Q: The target is a bacterial cupin type-2 domain-containing protein, possibly just one domain of it.

Its sequence is: MEIEELKNSIFDIGEKNDAYAQYFIGQSYLKALSTKQILIFNVTFEPGCRNNWHIHKANKGGGQILICVAGKGWYQEWGKEAQLLQPGDVVNIPADVKHWHGATKDSWFSHLAIDVPGENKSTEWCEPVVEDYEKL

The starting nanobody is: QVQLQESGGGLVQAGGSLRLSCAASGIISRATIMAWYRQTPGKQRERIAIITYDGSTAYVDSVKGRFTISRDDAKNTMYLQMNSLIPEDTAVYYCNLIEIINGDFTHFWGRGTQVTVSS

The two are predicted to dock like this:
């Protein structure tokens, strides 16, 4: 999916996510959609952009929900095969599961990120996704 | 690692004012959301005010018009101005920061500061 097609999406892609590259490879964009009851953001990845392996930790509840809205992406849990994501796909990412997600090599990718309520939530960032991504 | 330190709590008469501060260190992302929560004994923590990195704010009805959240990004500090305090505002107030990194939410909490409003 090209940037021009993505700009016709019903969700604003927002501004560059200028977080330090130590947690991801490539460039992503972030737009707040709701911050009142539950945090909902639109997250957009340039082709090849993906986060490091990471874990959403919580004592109760927690994790994250992705709702894919444009382009093509990947989701992979540690020890499992990567899962292609397309518009309409929903990923329920449990707390305490090591995973990553991002765009395919040749497509922009956009998903909603929903912060699942929980207790003592944190994120453990792990290694970059290099060899596992190269195989896709 | 983000660390948060609240200050400014204490005892105040009904009708009075307090200003809470939350100083943050170790922030690595511009995409942060900051919030104030409060908790009374036996109840769940309640988010009462929130401010996003773009300056947007929201409040629960019980504090609208009396409390104002603000942030000073140069100092990595968030504030809660509390005016027209009533005894029902008595609670432990917690600072919350969410760092958004590549679409992921990482929560950090302060230790809390007691606010007591006497009648």
């Amino acid at each position: 999916m090209e940037i021009e097609e993505l700009k016709n999406s019903i969700f604003d892609i927002g501004e560059k996510n200028d977080a330090y590259a130590q947690y991801f490879i490539g460039q992503s964009y972030l737009k707040a959609l709701s911050t009142k009851q539950i945090l909902i953001f639109n997250v957009t990845f340039e082709p090849g952009c993906r986060n490091n392996w990471h874990i959403h930790k919580a004592n109760k509840g927690g994790g994250q929900i992705l709702i894919c809205v444009a382009g093509k992406g990947w989701y992979q849990e540690w020890g499992k095969e990567a899962q292609l994501l397309q518009p309409g796909d929903v990923v329920n990412i449990p707390a305490d599961v090591k995973h990553w997600h991002g765009a395919t090599k040749d497509s922009w990718f956009s998903h909603l990120a929903i912060d699942v309520p929980g207790e003592n939530k944190s994120t453990e960032w792990c290694e970059p996704v290099v060899e596992d991504y190269e195989k896709l | 690692q983000v660390q948060l330190q609240e200050s400014g709590g204490g005892l105040v008469q009904a009708g009075g004012s307090l200003r809470l501060s939350c100083a943050a260190s170790g922030i690595i992302s511009r995409a942060t959301i900051m919030a104030w929560y409060r908790q009374t004994p036996g109840k769940q923590r309640e988010r009462i005010a929130i401010i996003t990195y773009d300056g947007s704010t929201a409040y629960v009805d019980s504090v609208k018009g009396r409390f104002t959240i603000s942030r000073d990004d140069a100092k990595n500090t968030m504030y809660l101005q509390m005016n027209s305090l009533i005894p029902e505002d008595t609670a432990v107030y917690y600072c919350n920061l969410i760092e958004i990194i590549n679409g992921d939410f990482t929560h950090f909490w302060g230790r809390g500061t007691q606010v007591t409003v006497s009648s």

Where does the nanobody sit?

A: Mostly against the target's strands, with CDR3 reaching target His54, His56 and Trp125 and the hydrophobic Leu39 and Phe41. Numbering is sequential along each chain. All structures and binding outcomes here are computed predictions, not measurements.

Q: Does Ile28Lys + Ala58Phe in the nanobody do anything to binding at all?

A: Yes, it strengthens predicted binding, and this variant becomes the parent for further replacements. In CDR1, Lys28 keeps contact with target Tyr20 but loses Tyr23. In CDR2, Phe58 rests against target Lys36, which alanine only grazed. Binder Gln44 also gains a hydrogen bond to target Glu119. Neither replacement can be credited alone.

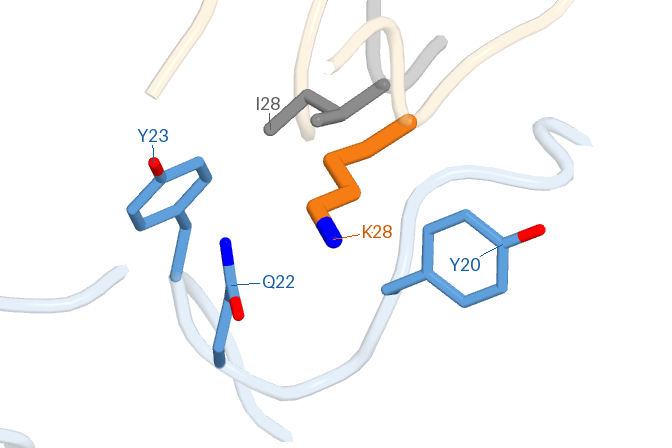
Ile28Lys beside target Tyr20, Gln22 and Tyr23, with the old side chain gray, the new one orange and target residues blue. Only one of the repeated predictions is pictured each time, with dashes for its possible hydrogen bonds; the text counts only contacts that most of the models share.

Q: Consider Arg30His + Ile50Leu. Does it raise, lower, or preserve binding?

A: It lowers predicted binding. CDR1 position 30 trades a salt bridge with target Asp18 for a hydrogen bond and packing, and binder Lys28 leaves target Tyr20. In CDR2, Leu50 skims target Thr35 and Leu39 as isoleucine did. Either replacement could be responsible.

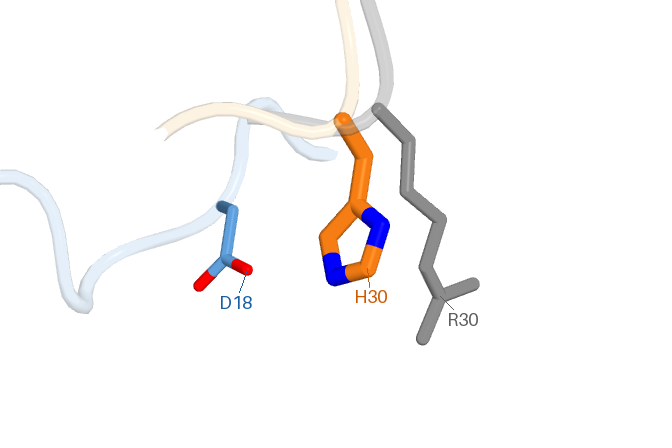
Arg30His beside target Asp18.

Q: Should I expect Gly103Gln to boost binding?

A: No, expect a steep decline. The backbone of this CDR3 glycine hydrogen-bonds to target Gln64, whereas the variant cannot be placed reliably. There is probably too little room for glutamine.

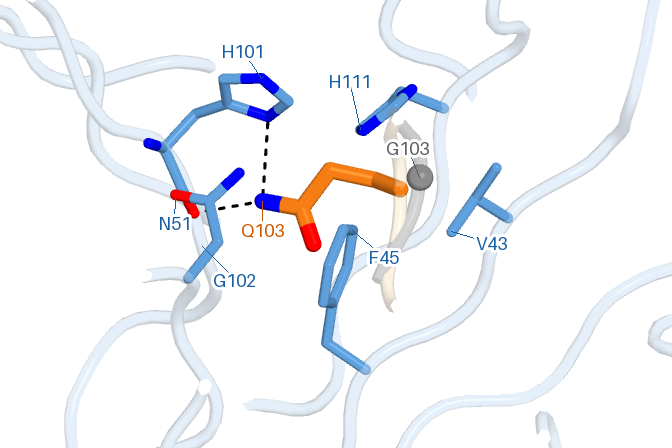
Gly103Gln among target Val43, Phe45, Asn51 and His111.

Q: Does the Asp104Phe variant lose or gain affinity relative to the parent?

A: It loses a great deal of predicted affinity. Asp104 in CDR3 hydrogen-bonds to target Asn51, His54, His56 and His101 and lies against Trp125. With phenylalanine, no dependable binding arrangement emerges, suggesting that the ring is too large for this pocket.

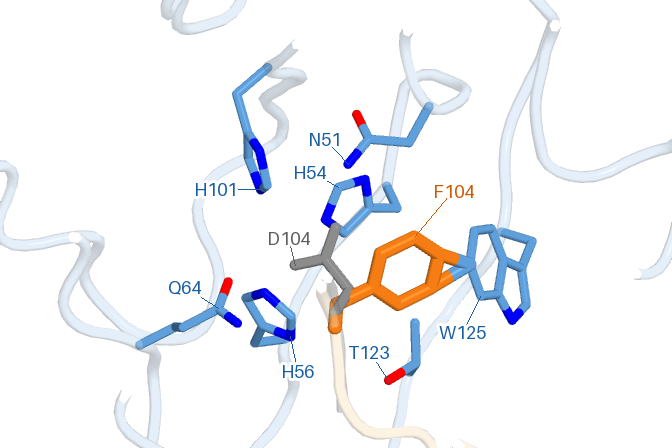
Asp104Phe among target Asn51, His54, His56, His101 and Trp125.

Q: Is Phe58Asn + Asn102Pro better, worse, or the same as the parent?

A: Far worse, as modelled. Asn58 still touches target Lys36. In CDR3, Pro102 meets target Tyr20, Phe24 and Leu30 but lacks asparagine's hydrogen bonds to target Ser28 and the Asn51 backbone. Proline may also constrain the loop, though losing the ring at 58 could matter too.

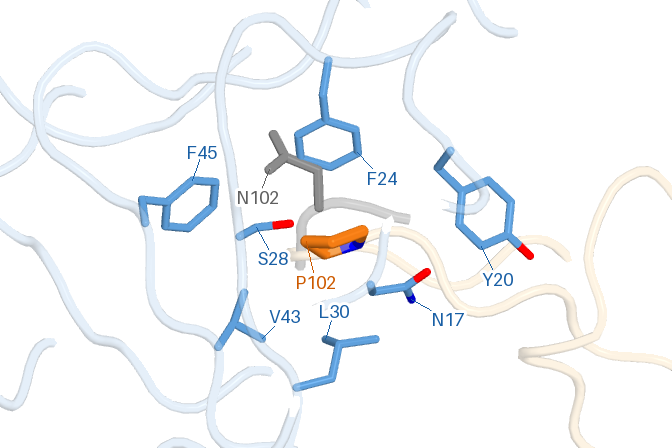
Asn102Pro near target Tyr20, Phe24, Ser28 and Leu30.

Q: Is the Asp104Val variant a stronger binder than the parent?

A: Yes, it is predicted to be far stronger, and it becomes the parent. Valine gives up aspartate's hydrogen bonds and nestles against target Asn51, His54 and Trp125. New backbone hydrogen bonds join binder Asn102 to target Asn17 and Asn51, and binder Phe105 to target Gln64. A compact nonpolar group plausibly avoids the cost of burying a charge and lets the loop settle.

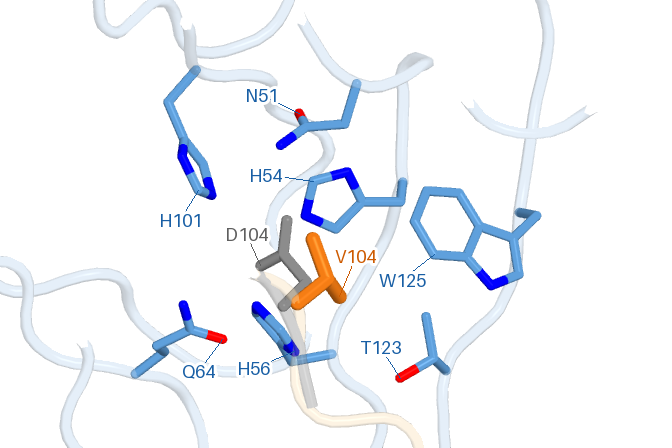
Asp104Val among target Asn51, His54 and Trp125.

Q: Does Asn102Glu do anything to binding?

A: Yes, it weakens predicted binding. Glutamate keeps the hydrogen bond to target Ser28 and contact with Phe24 and Phe45, but loses the bond to the backbone of target Asn51. Binder Phe105 also loses its bond to target Gln64. Asparagine's amide can donate hydrogen bonds while a carboxylate cannot, which may explain the difference.

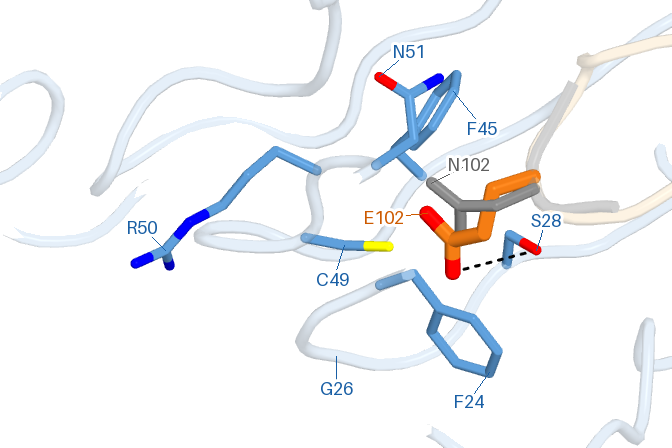
Asn102Glu near target Phe24, Ser28, Phe45 and Asn51.

Q: Consider Phe105Lys. Does it raise, lower, or preserve binding?

A: It sharply lowers computed binding. Phe105 in CDR3 fills a pocket lined by target Leu39, Phe41, Gln64, Ala113, Ile114 and Asp115. Lysine finds no lasting contact, and the nanobody sits differently. A flexible, charged chain seems ill suited to this largely nonpolar pocket.

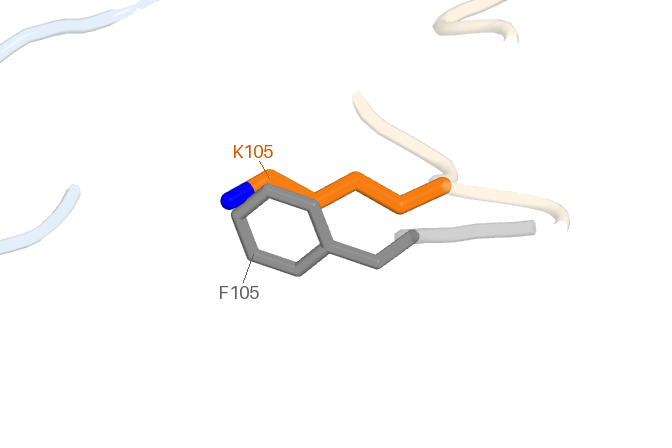
Phe105Lys, with the old binder laid onto the new pose and no target residue close enough to draw.

Q: Should I expect Lys28Met + Asn102Leu to boost binding?

A: No, expect a decline. Met28 adds target Gln22 and Tyr23 to the Tyr20 contact, and Leu102 newly reaches target Cys49 and Arg50. However, the side-chain hydrogen bonds to target Ser28 and Asn51 disappear, as does binder Phe105's bond to target Gln64. Extra packing may not repay those losses, though the replacements aren't separated.

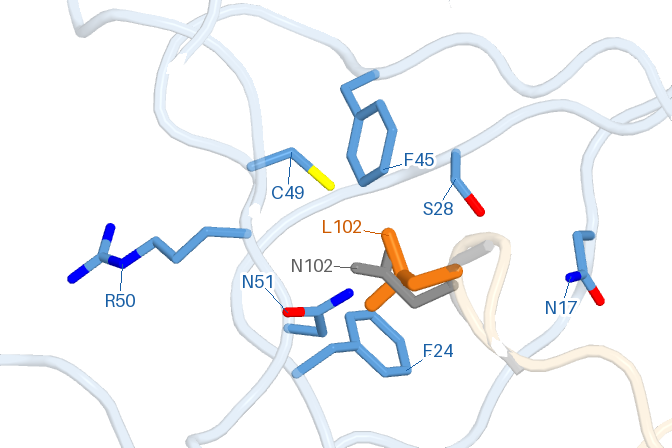
Asn102Leu near target Ser28, Cys49, Arg50 and Asn51.

Q: Does Ala31Phe + Asp54Gly lose or gain affinity?

A: It gains predicted affinity and becomes the parent. Where alanine only brushed target Leu30, Phe31 in CDR1 covers target Glu15, Asn17 and Leu30. Binder Arg30 gains a salt bridge to target Glu15, although binder Asn102 loses its bond to target Asn17. CDR2 position 54 makes no persistent contact either way. The ring offers a visible explanation, but glycine could help indirectly.

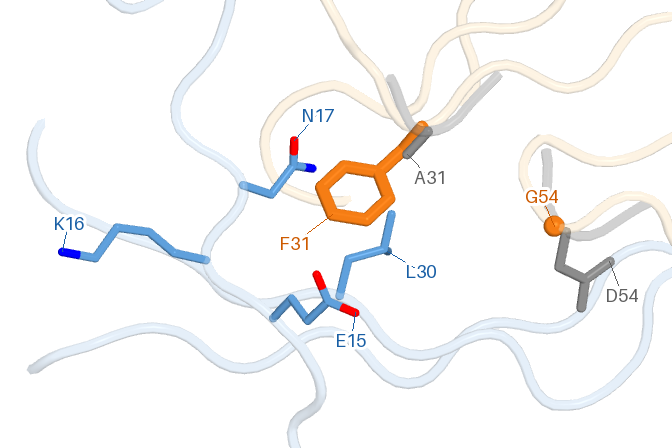
Ala31Phe + Asp54Gly with target Glu15, Lys16, Asn17 and Leu30.

Q: Is Phe105Gln better, worse, or the same as this parent?

A: Much worse, by prediction. Glutamine hydrogen-bonds to target Gln64 and still touches Asp115, but abandons target Leu39, Phe41, Ala113 and Ile114. A polar bond apparently cannot substitute for the ring's hydrophobic packing.

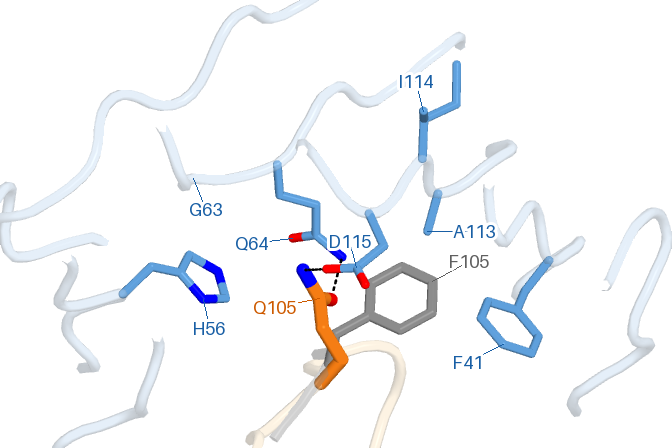
Phe105Gln among target Phe41, Gln64, Ala113 and Asp115.

Q: Is the Arg30Glu variant a stronger binder than the parent?

A: No, it is predicted to be about equivalent, so the parent stays. The salt bridge to target Glu15 disappears, and glutamate finds no regular partner. That bridge seems to contribute little, as is common when water competes for the charges.

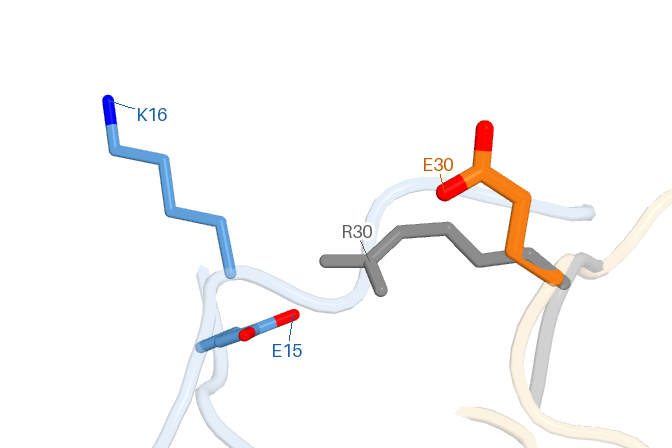
Arg30Glu near target Glu15 and Lys16.

Q: Does Ile50Gly do anything to binding at all?

A: Yes, it greatly weakens modelled binding. Isoleucine only grazes target Thr35 and Leu39, so losing that contact hardly explains the drop. Further away, binder Ile100 and Phe105 lose backbone hydrogen bonds to target Asn17 and Gln64, respectively. Ile50 may support the nanobody's own shape.

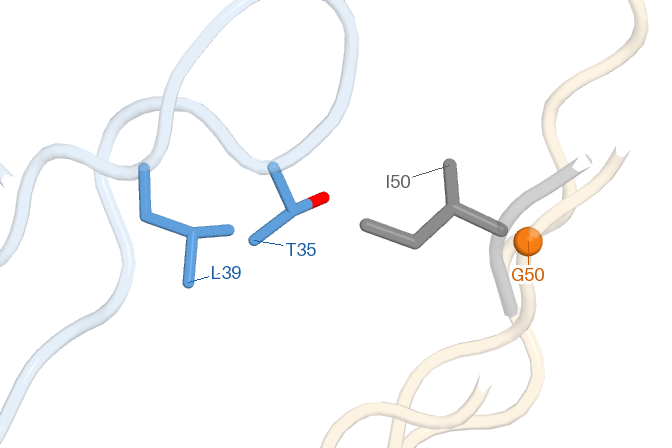
Ile50Gly near target Thr35 and Leu39.

Q: Consider Tyr53Arg + Val104Ile. Does it raise, lower, or preserve binding?

A: It lowers predicted binding. In CDR2, Arg53 loses tyrosine's faint contact with target Ala32 and Phe41. Ile104 keeps target His54 and Trp125 but exchanges Asn51 for His56, while binder Phe105 parts from target Gln64. The extra carbon may crowd the pocket, but arginine could also be responsible.

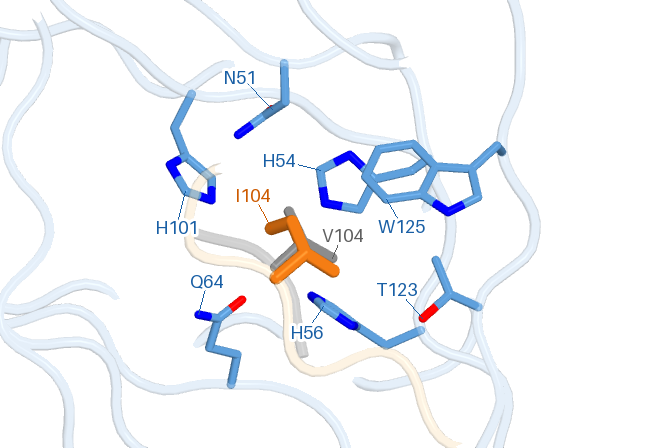
Val104Ile among target Asn51, His54, His56 and Trp125.

Q: Should I expect Phe58Leu to boost binding?

A: No, expect a large decline. Phenylalanine spans target Lys36 and Gln37, while leucine reaches only Lys36. Binder Ile33 also leaves target Phe41, and binder Ile100 loses its bond to target Asn17. A broad, flat ring may brace the nanobody against this target loop.

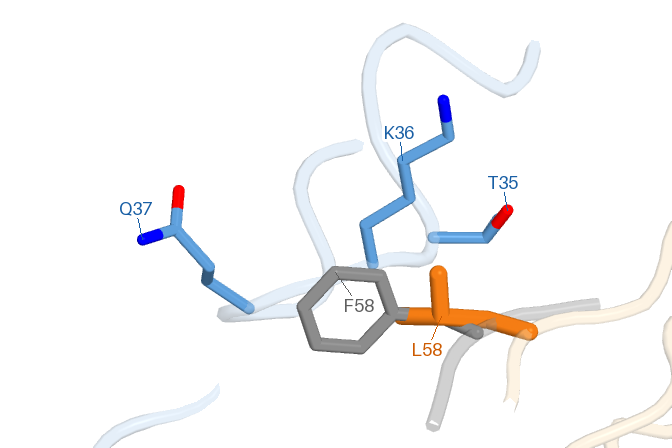
Phe58Leu beside target Thr35, Lys36 and Gln37.

Q: Does Phe31Tyr + Phe105His lose or gain affinity?

A: It loses predicted affinity. Tyr31 hydrogen-bonds to target Glu15 but gives up the packing across Glu15, Asn17 and Leu30. His105 keeps much of its pocket and hydrogen-bonds to target Gln64, yet loses target Phe41. Both exchange packing for polarity, and either could account for the loss.

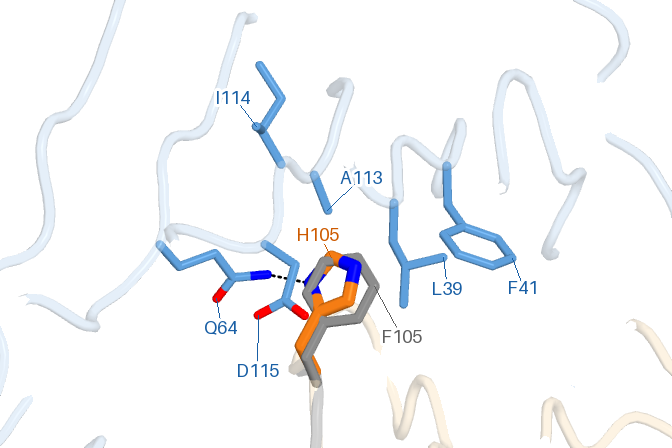
Phe105His among target Leu39, Phe41, Gln64 and Asp115.

Q: Is Tyr53Met + His107Trp better, worse, or the same as the parent?

A: Far worse, as computed. Met53 loses tyrosine's light touch on the target. In CDR3, Trp107 keeps target Lys121 and adds Ser122 and a backbone bond to Thr123, but lacks histidine's hydrogen bond to target Asp115. That loss or the added bulk may matter, though neither replacement is isolated.

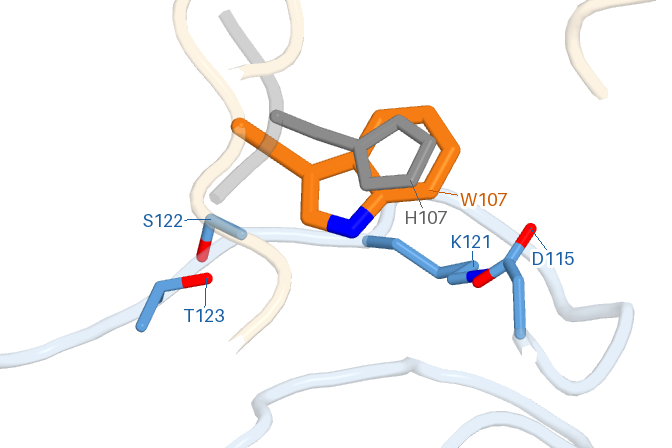
His107Trp near target Asp115, Lys121, Ser122 and Thr123.

Q: Which design is best overall?

A: The one carrying Ile28Lys + Ala31Phe + Asp54Gly + Ala58Phe + Asp104Val, which is predicted to bind far better than the starting nanobody.

Its sequence is: QVQLQESGGGLVQAGGSLRLSCAASGIKSRFTIMAWYRQTPGKQRERIAIITYGGSTFYVDSVKGRFTISRDDAKNTMYLQMNSLIPEDTAVYYCNLIEIINGVFTHFWGRGTQVTVSS

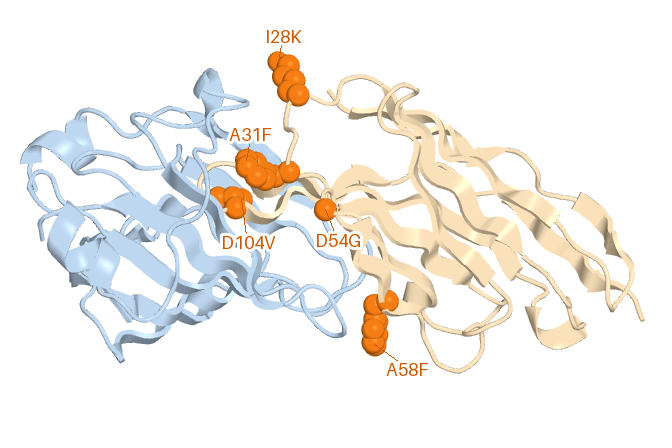
The final complex, with the target pale blue, the binder pale orange and side chains that differ from the start as orange spheres.

Q: What does this target want from a binder?

A: The predictions favor a closely fitted CDR3: a hydrogen-bonding asparagine at 102, glycine at 103, a small nonpolar valine at 104 and phenylalanine in the hydrophobic pocket at 105. Outside that loop, they favor an aromatic ring at 58 and a substantial side chain such as isoleucine at 50. Binder Phe31 and His107 also look useful, though the evidence comes only from paired replacements, while position 30 tolerates a charge reversal.

They disfavor bulk at 103, aspartate or a large ring at 104, glutamate at 102, polar or charged chains at 105, and trimming 50 or 58. Additional hydrogen bonds alone are a poor guide, since each side chain's size and polarity appear to need matching to its own pocket.